Designing a nanobody against the phosphatase SixA

The target is phosphohistidine phosphatase SixA from a Nitrospirota bacterium: MLFLIQHGEAMSEAEHPERPLTPRGRAEVQYVAELLARSSMPRPRDIWHSGKRRAAETAHIMTQALAPAASVQAVEGLMPNDDVQPMAHRLCRASDDLMIVGHLPFLSRLTSLLVAGQEEPALVRFRMGGVVALDRENERWVIVAVVTPELVRLDM

The starting binder is a nanobody of 125 residues: QVQLVESGGGSVQAGGSLRLSCAASGSTSDIEVYGWFRQAPGKEREGVAALLTEFGSTYYADSVKGRFTVSLDNAKNTVYLQMNSLKPEDTALYYCAANLKWVTFPPKPSSYDYWGQGTQVTVSA

A model of the two together, with the target as the first chain:
Amino acid sequence: MLFLIQHGEAMSEAEHPERPLTPRGRAEVQYVAELLARSSMPRPRDIWHSGKRRAAETAHIMTQALAPAASVQAVEGLMPNDDVQPMAHRLCRASDDLMIVGHLPFLSRLTSLLVAGQEEPALVRFRMGGVVALDRENERWVIVAVVTPELVRLDM
Amino acid sequence: QVQLVESGGGSVQAGGSLRLSCAASGSTSDIEVYGWFRQAPGKEREGVAALLTEFGSTYYADSVKGRFTVSLDNAKNTVYLQMNSLKPEDTALYYCAANLKWVTFPPKPSSYDYWGQGTQVTVSA
């Protein structure tokens, strides 16, 4: 199973040049991770992120709340405007449960390419801190879940 | 200020293993990232592995994935590079590096302010 997550809400470059997550961003990612942890969904064995601070921090929250035994790595080719084709080819060869923490428009284009064979149009609306889960049968990818912070009570 | 001292280099036959150590001293609590770099004769210095101290995530160059493992012992302020299944192409001077600010990946030598003096690894056929 493949989990695609857009990093949580991050500070602007003007607020902090490294753009860590905001307190809201951390809380939203935490709630989504806890929802997934209470589910019957497989736990990712690997978590990949772009190497941006906001992606690494999101990956860390996911690791601690959902998959503490996962290997967490910065991986090339996950920047917002990177070509999605190399990653799509790599994912078609992968067999293990994987989470990717990334950015738009990359994640939207990757999802459309995997599911429909072309990068446009967008098939799903990503939210910061939101997860799109995909499953593969043979050579076909299908979206099996979309989990967003709005689906979790943030006022608790 | 941070000082870095590498150890554990040496000669090994192809297929062998070595573990490099990098002991950090000084303002070690301020270190955001450790990197391992190598430089073969006549080649540019290249990043082989990195470790983010705050979040524990790692990076590996494609040429070493599955063979090398980076780890950190916070109590000793020592970062390790476990090198398995060594090849003659891994022969190089290996450097430990550190930075007090976040760096992007893949690691670039210009992004790191603190460097060890290097330790030689030689892999014979």
């Amino acid at each position: 199973m493949l989990f695609l997550i857009q990093h949580g809400e991050a500070m602007s470059e003007a607020e902090h040049p490294e753009r860590p997550l905001t307190p809201r961003g951390r809380a939203e990612v935490q709630y989504v991770a806890e929802l997934l942890a209470r589910s019957s969904m497989p736990r990712p064995r690997d978590i990949w992120h772009s190497g941006k601070r906001r992606a690494a921090e999101t990956a860390h929250i996911m690791t601690q709340a959902l998959a503490p035994a996962a290997s967490v790595q910065a991986v090339e080719g996950l920047m917002p405007n990177d070509d999605v084709q190399p990653m799509a080819h790599r994912l078609c060869r992968a067999s293990d449960d994987l989470m990717i923490v990334g950015h738009l428009p990359f994640l939207s284009r990757l999802t459309s390419l995997l599911v429909a064979g072309q990068e446009e149009p967008a098939l799903v609306r990503f939210r910061m801190g939101g997860v799109v889960a995909l499953d593969r049968e043979n050579e076909r990818w299908v979206i099996v879940a979309v989990v967003t912070p709005e689906l979790v009570r943030l006022d608790m | 200020q941070v000082q870095l001292v590498e150890s554990g280099g040496g000669s090994v036959q192809a297929g062998g293993s070595l573990r490099l150590s990098c002991a950090a001293s000084g303002s070690t609590s301020d270190i955001e990232v450790y990197g391992w770099f190598r430089q073969a004769p006549g080649k540019e210095r290249e990043g082989v592995a990195a470790l983010l101290t705050e979040f524990g995530s790692t990076y590996y160059a494609d040429s070493v994935k599955g063979r090398f493992t980076v780890s950190l012992d916070n109590a000793k302020n020592t970062v390790y590079l476990q090198m398995n299944s060594l090849k003659p192409e891994d022969t190089a001077l290996y450097y430990c590096a550190a930075n007090l600010k976040w760096v992007t990946f893949p690691p670039k030598p210009s992004s790191y302010d603190y460097w060890g003096q290097g330790t030689q690894v030689t892999v014979s056929a």

Residues are numbered sequentially along each chain, without an antibody numbering scheme. All structures and binding outcomes here come from computation rather than measurement.

The site spans helix, strand and loop. In the binder's CDR2, F55 lies against target helix residues A56, E57 and H60, while the backbone of binder T58 pairs with target strand residues V72 and A74. Binder E54 forms a salt bridge with target R53. From CDR3, W102 settles among target E18, K52, R53 and A56. This starting design is our first lead.

Problem. Can you tell me whether the L52T, T104E design loses or gains affinity relative to the start?

Solution. It gains predicted affinity and becomes the current lead. In CDR3, T104 has no stable partner, whereas E104 forms a salt bridge with target K52. In CDR2, T52 gives up only glancing contacts with target H49 and A56. The new charge pair is the likelier cause, though the mutations are not tested separately.

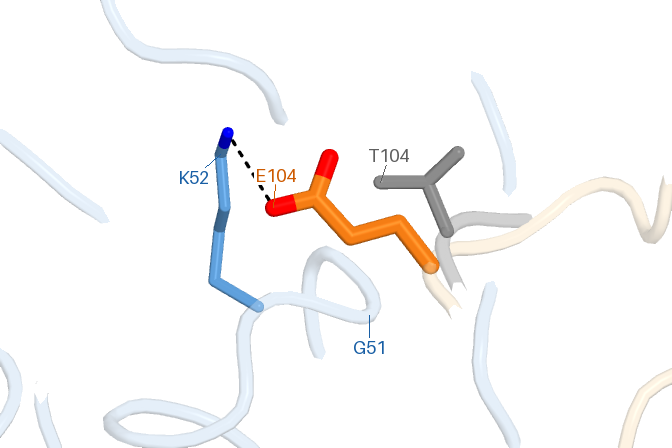
T104E beside target G51 and K52, with the old side chain gray, the new one orange and target residues blue. Dashes in these pictures mark polar contacts in a single prediction; the text follows the consensus of the predictions, so the two can differ.

Problem. Can F55A, K101Q, W102T and F105I together be regarded as beneficial for engaging the target?

Solution. No, they are predicted to be highly detrimental, and no reliable binding arrangement emerges. Three aromatic side chains disappear, including binder F55 on the target helix and binder W102 beside target K52 and R53. Smaller replacements probably cannot cover the same surface.

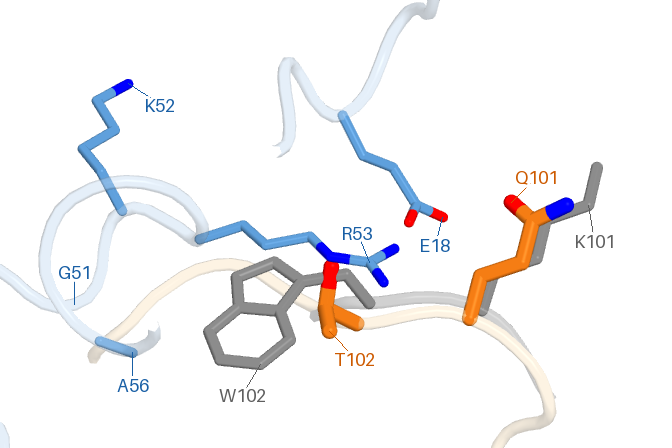
W102T and K101Q overlaid on the lead's pose, near target E18, K52 and R53.

Problem. Is the design with T52I and F105K better, worse or the same as the current lead?

Solution. Far worse, by prediction, with no dependable placement on the target. Binder T52 has no lasting contact to lose, but F105 rests against target G51 and A74. Swapping that ring for a charge could be costly, although this pair cannot tell us which mutation is responsible.

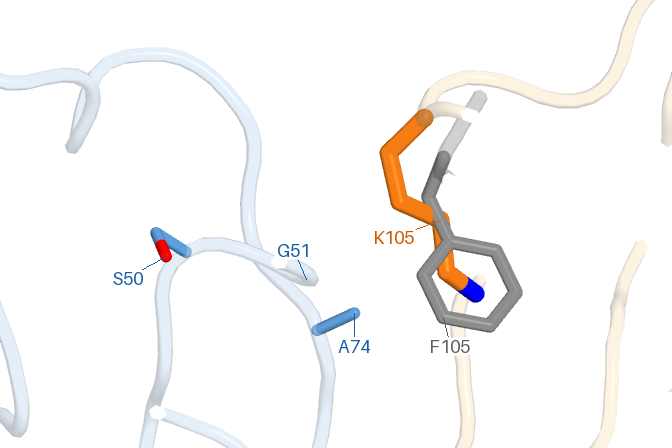
F105K beside target S50, G51 and A74.

Problem. Does combining T53I, W102Y, F105K and P107G weaken the interaction?

Solution. No, the modelled interaction is essentially unaffected, and the lead stays. Binder Y102 loses tryptophan's contacts with target E18 but retains the hydrogen bond to the target G51 backbone and the packing against K52, R53 and A56. Another aromatic donor apparently serves here. Binder K105 only grazes target M79, and binder positions 53 and 107 remain unengaged. Notice that F105K is tolerated in this company, so it cannot by itself explain the previous result.

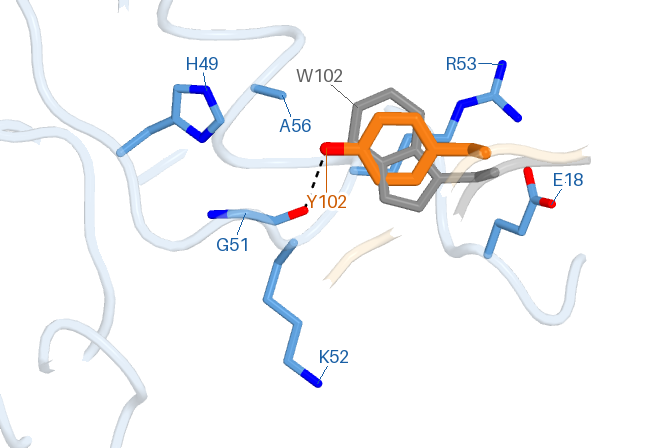
W102Y among target E18, G51, K52, R53 and A56.

Problem. What do F55Y and F105S do to binding?

Solution. They impair predicted binding. Binder Y55 gains a hydrogen bond to target E57 but loses the packing on A56 and its backbone hydrogen bond to target H60. The small binder S105 merely brushes the patch that phenylalanine covered. The added polar contact seems not to repay the lost nonpolar packing.

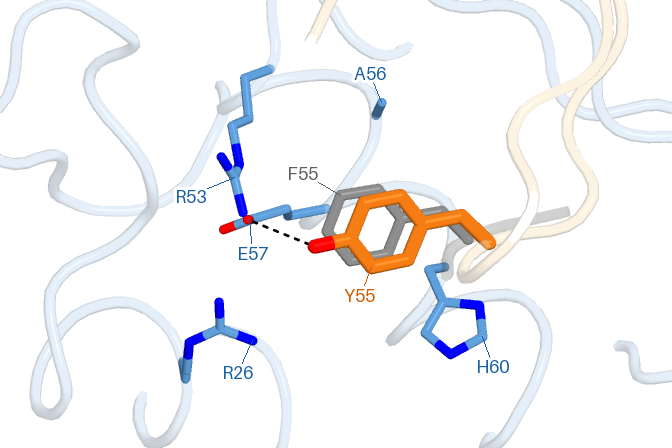
F55Y beside target A56, E57 and H60.

Problem. Suppose we leave the S57L, T58I design off the panel. Would we miss a better binder?

Solution. No, predicted binding declines sharply. Binder S57 hydrogen bonds to target H49 and sits against V72, whereas leucine, which has no hydroxyl, contacts target A56 instead. The nanobody shifts, and its residue 58 loses the backbone pairing with target V72 and A74. New CDR3 contacts with target E18 apparently cannot compensate.

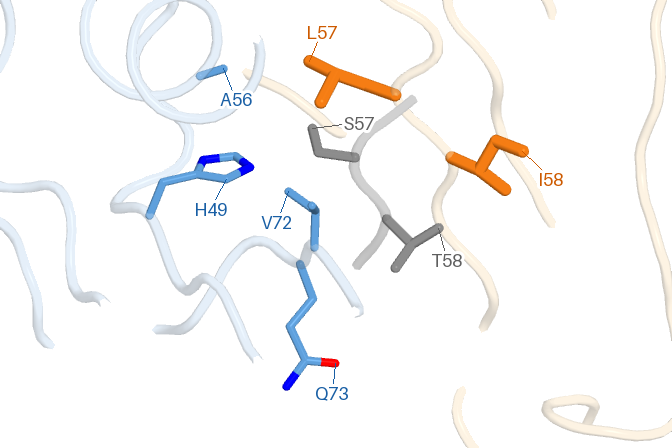
S57L and T58I with target H49, A56, V72 and Q73.

Problem. Does the design carrying E32I and Y59K lose or gain affinity against the current lead?

Solution. It loses a great deal of predicted affinity and cannot be placed with confidence. In CDR1, E32 only skims target R53, while binder Y59 lies on target A74 and hydrogen bonds to E76. Lysine might seem a good partner for that glutamate, but losing the tyrosine's ring and hydroxyl may matter more.

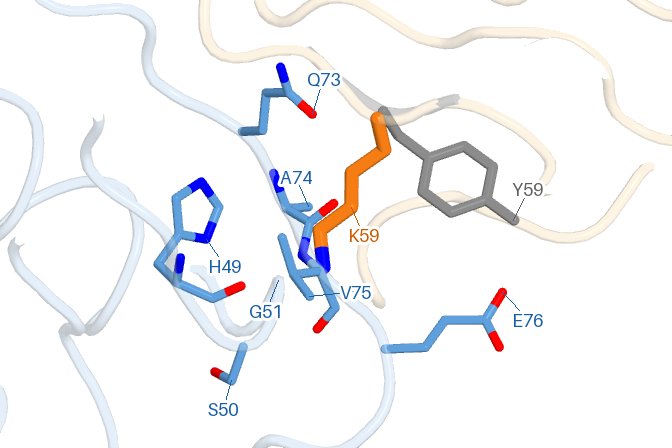
Y59K overlaid on the lead's pose, near target Q73, A74 and E76.

Problem. Should we count F55Y, S57N, T58F and F105N as a beneficial set?

Solution. No, the set is computed to be severely detrimental, leaving the binding geometry uncertain. It alters binder residues that meet the target helix, the strands at H49 and V72, and the loop at G51 all at once, so no single mutation can take the blame.

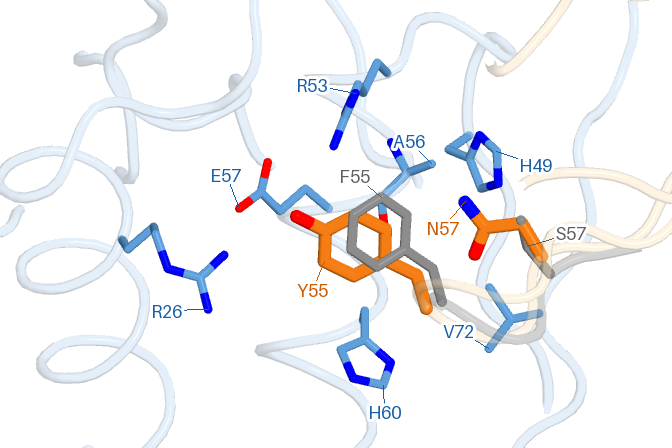
F55Y and S57N overlaid on the lead's pose, near target H49, E57, H60 and V72.

Problem. With S57F and E104T, is binding better, worse or the same?

Solution. Much worse in the prediction, which finds no convincing complex. E104T removes the charge that pairs with target K52, and S57F puts a large ring where serine fits against target H49 and V72. Both crowding and the lost salt bridge are plausible causes.

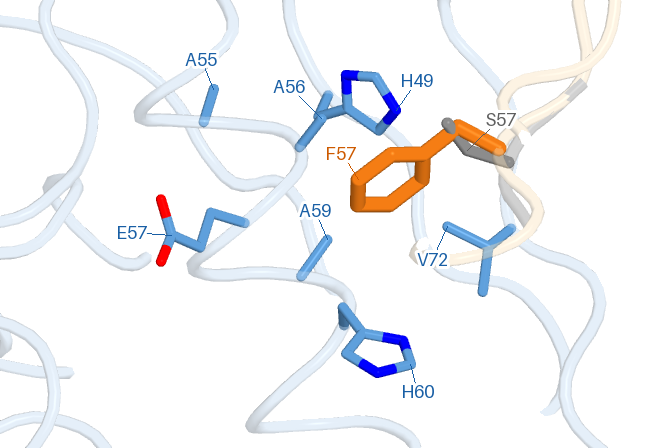
S57F overlaid on the lead's pose, near target H49, A56, H60 and V72.

Problem. Do G56T and T58I weaken the interaction between binder and target?

Solution. Yes, the predicted interaction weakens greatly. Binder I58 keeps the backbone pairing, and T56, like glycine, hardly meets target V72. The losses lie nearby: binder F55 leaves target A56, binder S57 leaves target V72, and binder Y59 loses its hydrogen bond to target E76. Perhaps replacing the flexible glycine, or adding bulk, distorts CDR2.

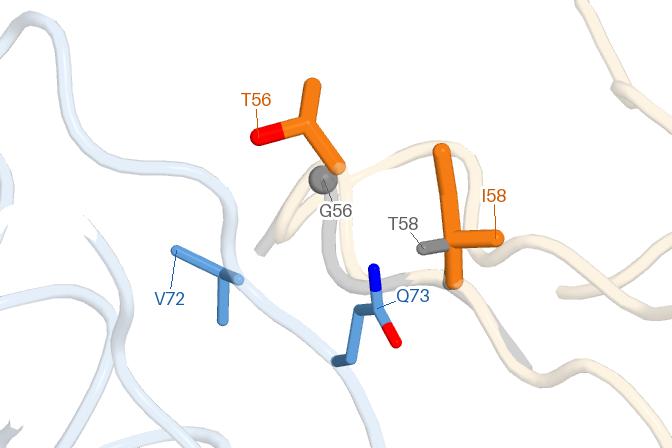
G56T and T58I beside target V72 and Q73.

Problem. Explain what S57G and Y59R do to binding.

Solution. They badly impair predicted binding, and no trustworthy pose remains. The binder loses the hydroxyls that bond to target H49 and E76. As with lysine, a positive charge at binder position 59 appears insufficient to rescue the design, though again a second mutation clouds the comparison.

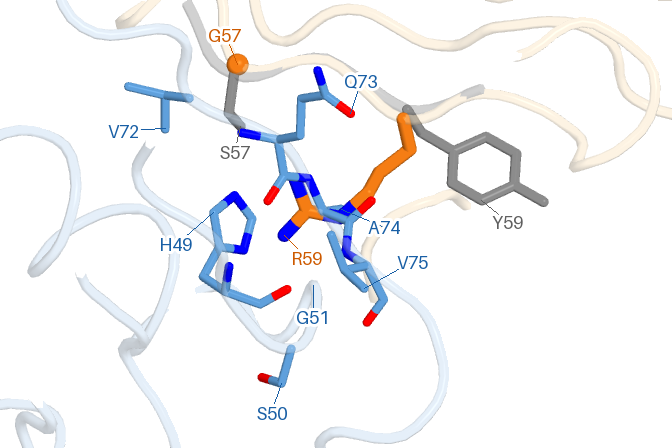
S57G and Y59R overlaid on the lead's pose, near target H49, V72 and A74.

Problem. Suppose we leave the F55M, P107G design off the panel. Would we miss a better binder?

Solution. Yes, it is predicted to bind better, and it becomes the current lead. Binder M55, flexible and nonpolar, still covers target A56, E57 and H60, though without the backbone hydrogen bond. Binder G107 makes no steady contact, but nearby F105 moves from target A74 onto M79, and binder S57 loses some packing. Glycine may let CDR3 settle differently, but the contacts do not clearly explain the gain.

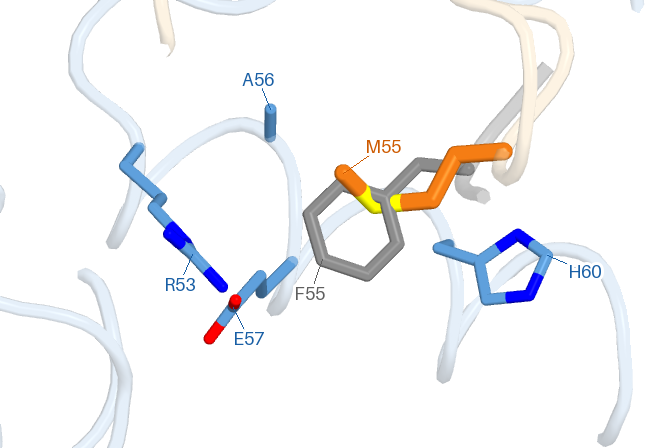
F55M beside target R53, A56, E57 and H60.

Problem. Would you expect F105G with P106L to lose or gain affinity?

Solution. The design loses predicted affinity. Without a side chain, binder G105 gives up the contact with target M79, while binder L106 reaches target A74 as faintly as proline does. Uncovering the nonpolar methionine probably accounts for the cost.

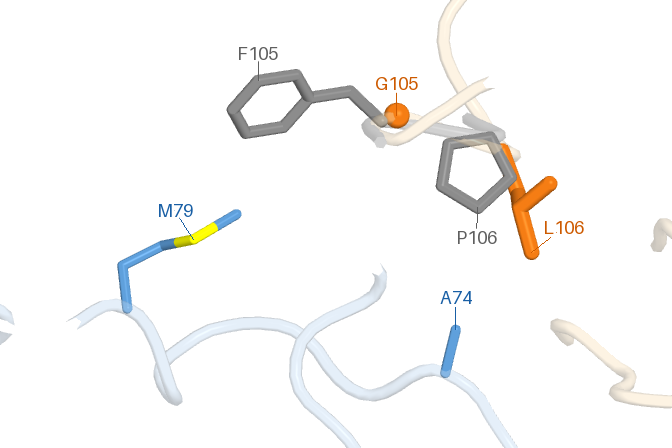
F105G and P106L beside target A74 and M79.

Problem. Can E32R, T52L, M55F and F105L be regarded as beneficial?

Solution. Yes, they are beneficial in the model, and this design becomes the current lead. Binder R32 forms a salt bridge with target E18, where glutamate had no steady partner, although it also approaches the positive target R53. Binder L105 keeps the packing on target M79. Binder positions 52 and 55 revert to their starting residues, with F55 covering the same helix patch as methionine. Elsewhere, binder E54 regains its salt bridge to target R53. Better charge pairing is a reasonable explanation, but the credit belongs to the whole set.

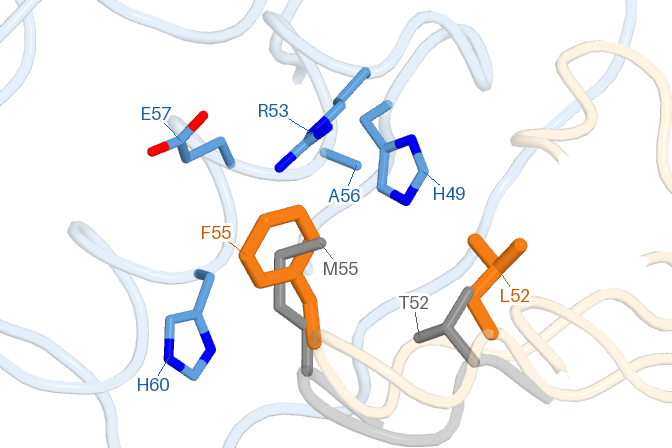
M55F and T52L with target H49, A56, E57 and H60.

Problem. Is the T58I, P106I design better, worse or the same as the current lead?

Solution. Worse, as computed. Binder I106 now rests on target A74, binder K108 gains a salt bridge to target E76, and the backbone pairing survives. However, binder S57 and Y59 lose their packing against target V72 and E76, respectively. Gains in CDR3 seem not to offset a poorer CDR2 fit.

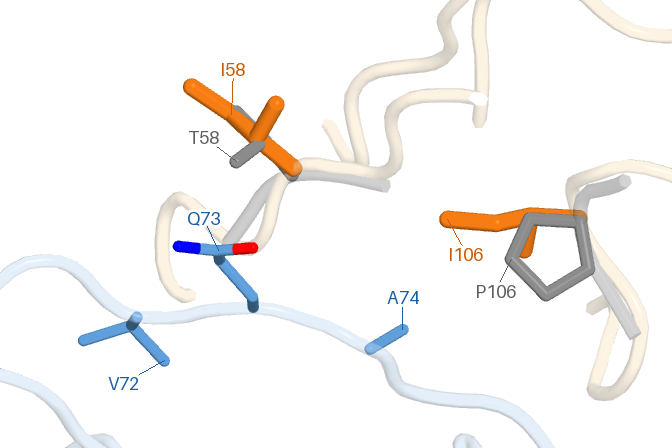
T58I and P106I beside target V72, Q73 and A74.

Problem. Do T58Y and E104Q weaken the interaction?

Solution. Yes, they weaken the predicted interaction. Binder Y58 preserves the backbone pairing, and Q104 still lies against target G51 and K52, but the salt bridge to that lysine becomes a hydrogen bond from a neutral amide. This suggests the charge matters, though T58Y may contribute too.

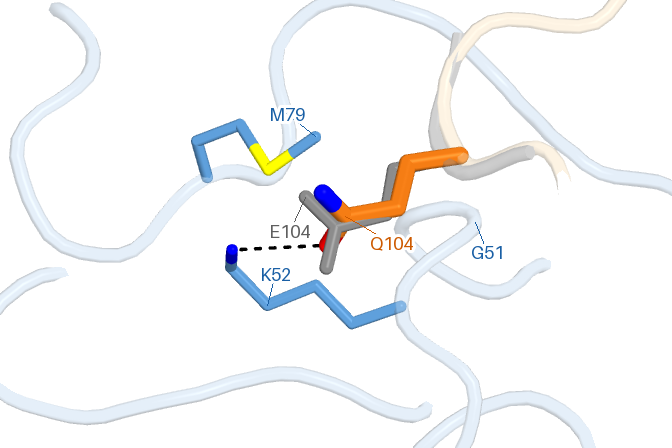
E104Q beside target G51, K52 and M79.

The best design overall is therefore the lead produced by E32R, T52L, M55F and F105L. It differs from the start by E32R, T104E, F105L and P107G, and is predicted to bind far better, with a confidently modelled interface.

Its sequence is: QVQLVESGGGSVQAGGSLRLSCAASGSTSDIRVYGWFRQAPGKEREGVAALLTEFGSTYYADSVKGRFTVSLDNAKNTVYLQMNSLKPEDTALYYCAANLKWVELPGKPSSYDYWGQGTQVTVSA

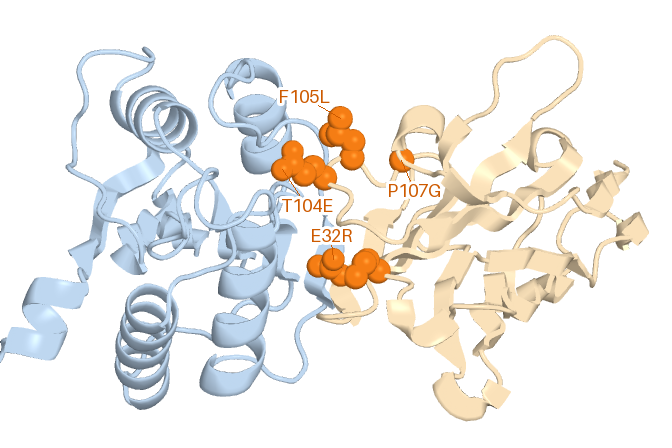
The final complex, with the target pale blue, the binder pale orange and side chains that differ from the start as orange spheres.

What, then, does this target want? The predictions favor complementary charges around its exposed side chains: binder E104 for target K52, binder E54 for target R53, and binder R32 for target E18. They also favor a sizeable nonpolar residue, phenylalanine or methionine, at binder position 55 against the target helix, and an aromatic hydrogen bond donor at binder position 102, where tryptophan is retained and tyrosine appears tolerable. Binder position 105 is more adaptable, with leucine or phenylalanine covering target M79 in the leads that carry G107.

Along the target strands, the predictions favor leaving binder G56, S57, T58 and Y59 alone. This stretch offers a small hydroxyl side chain to target H49, backbone pairing to V72 and A74, and a ring against E76. Every design that alters it fares worse, even when the backbone pairing survives, although each carries more than one mutation. The changes to avoid, on these predictions, are adding bulk to that stretch, trading its tyrosine for a positive charge, stripping several aromatic side chains at once, shrinking binder position 105 to glycine or serine, and neutralizing binder E104.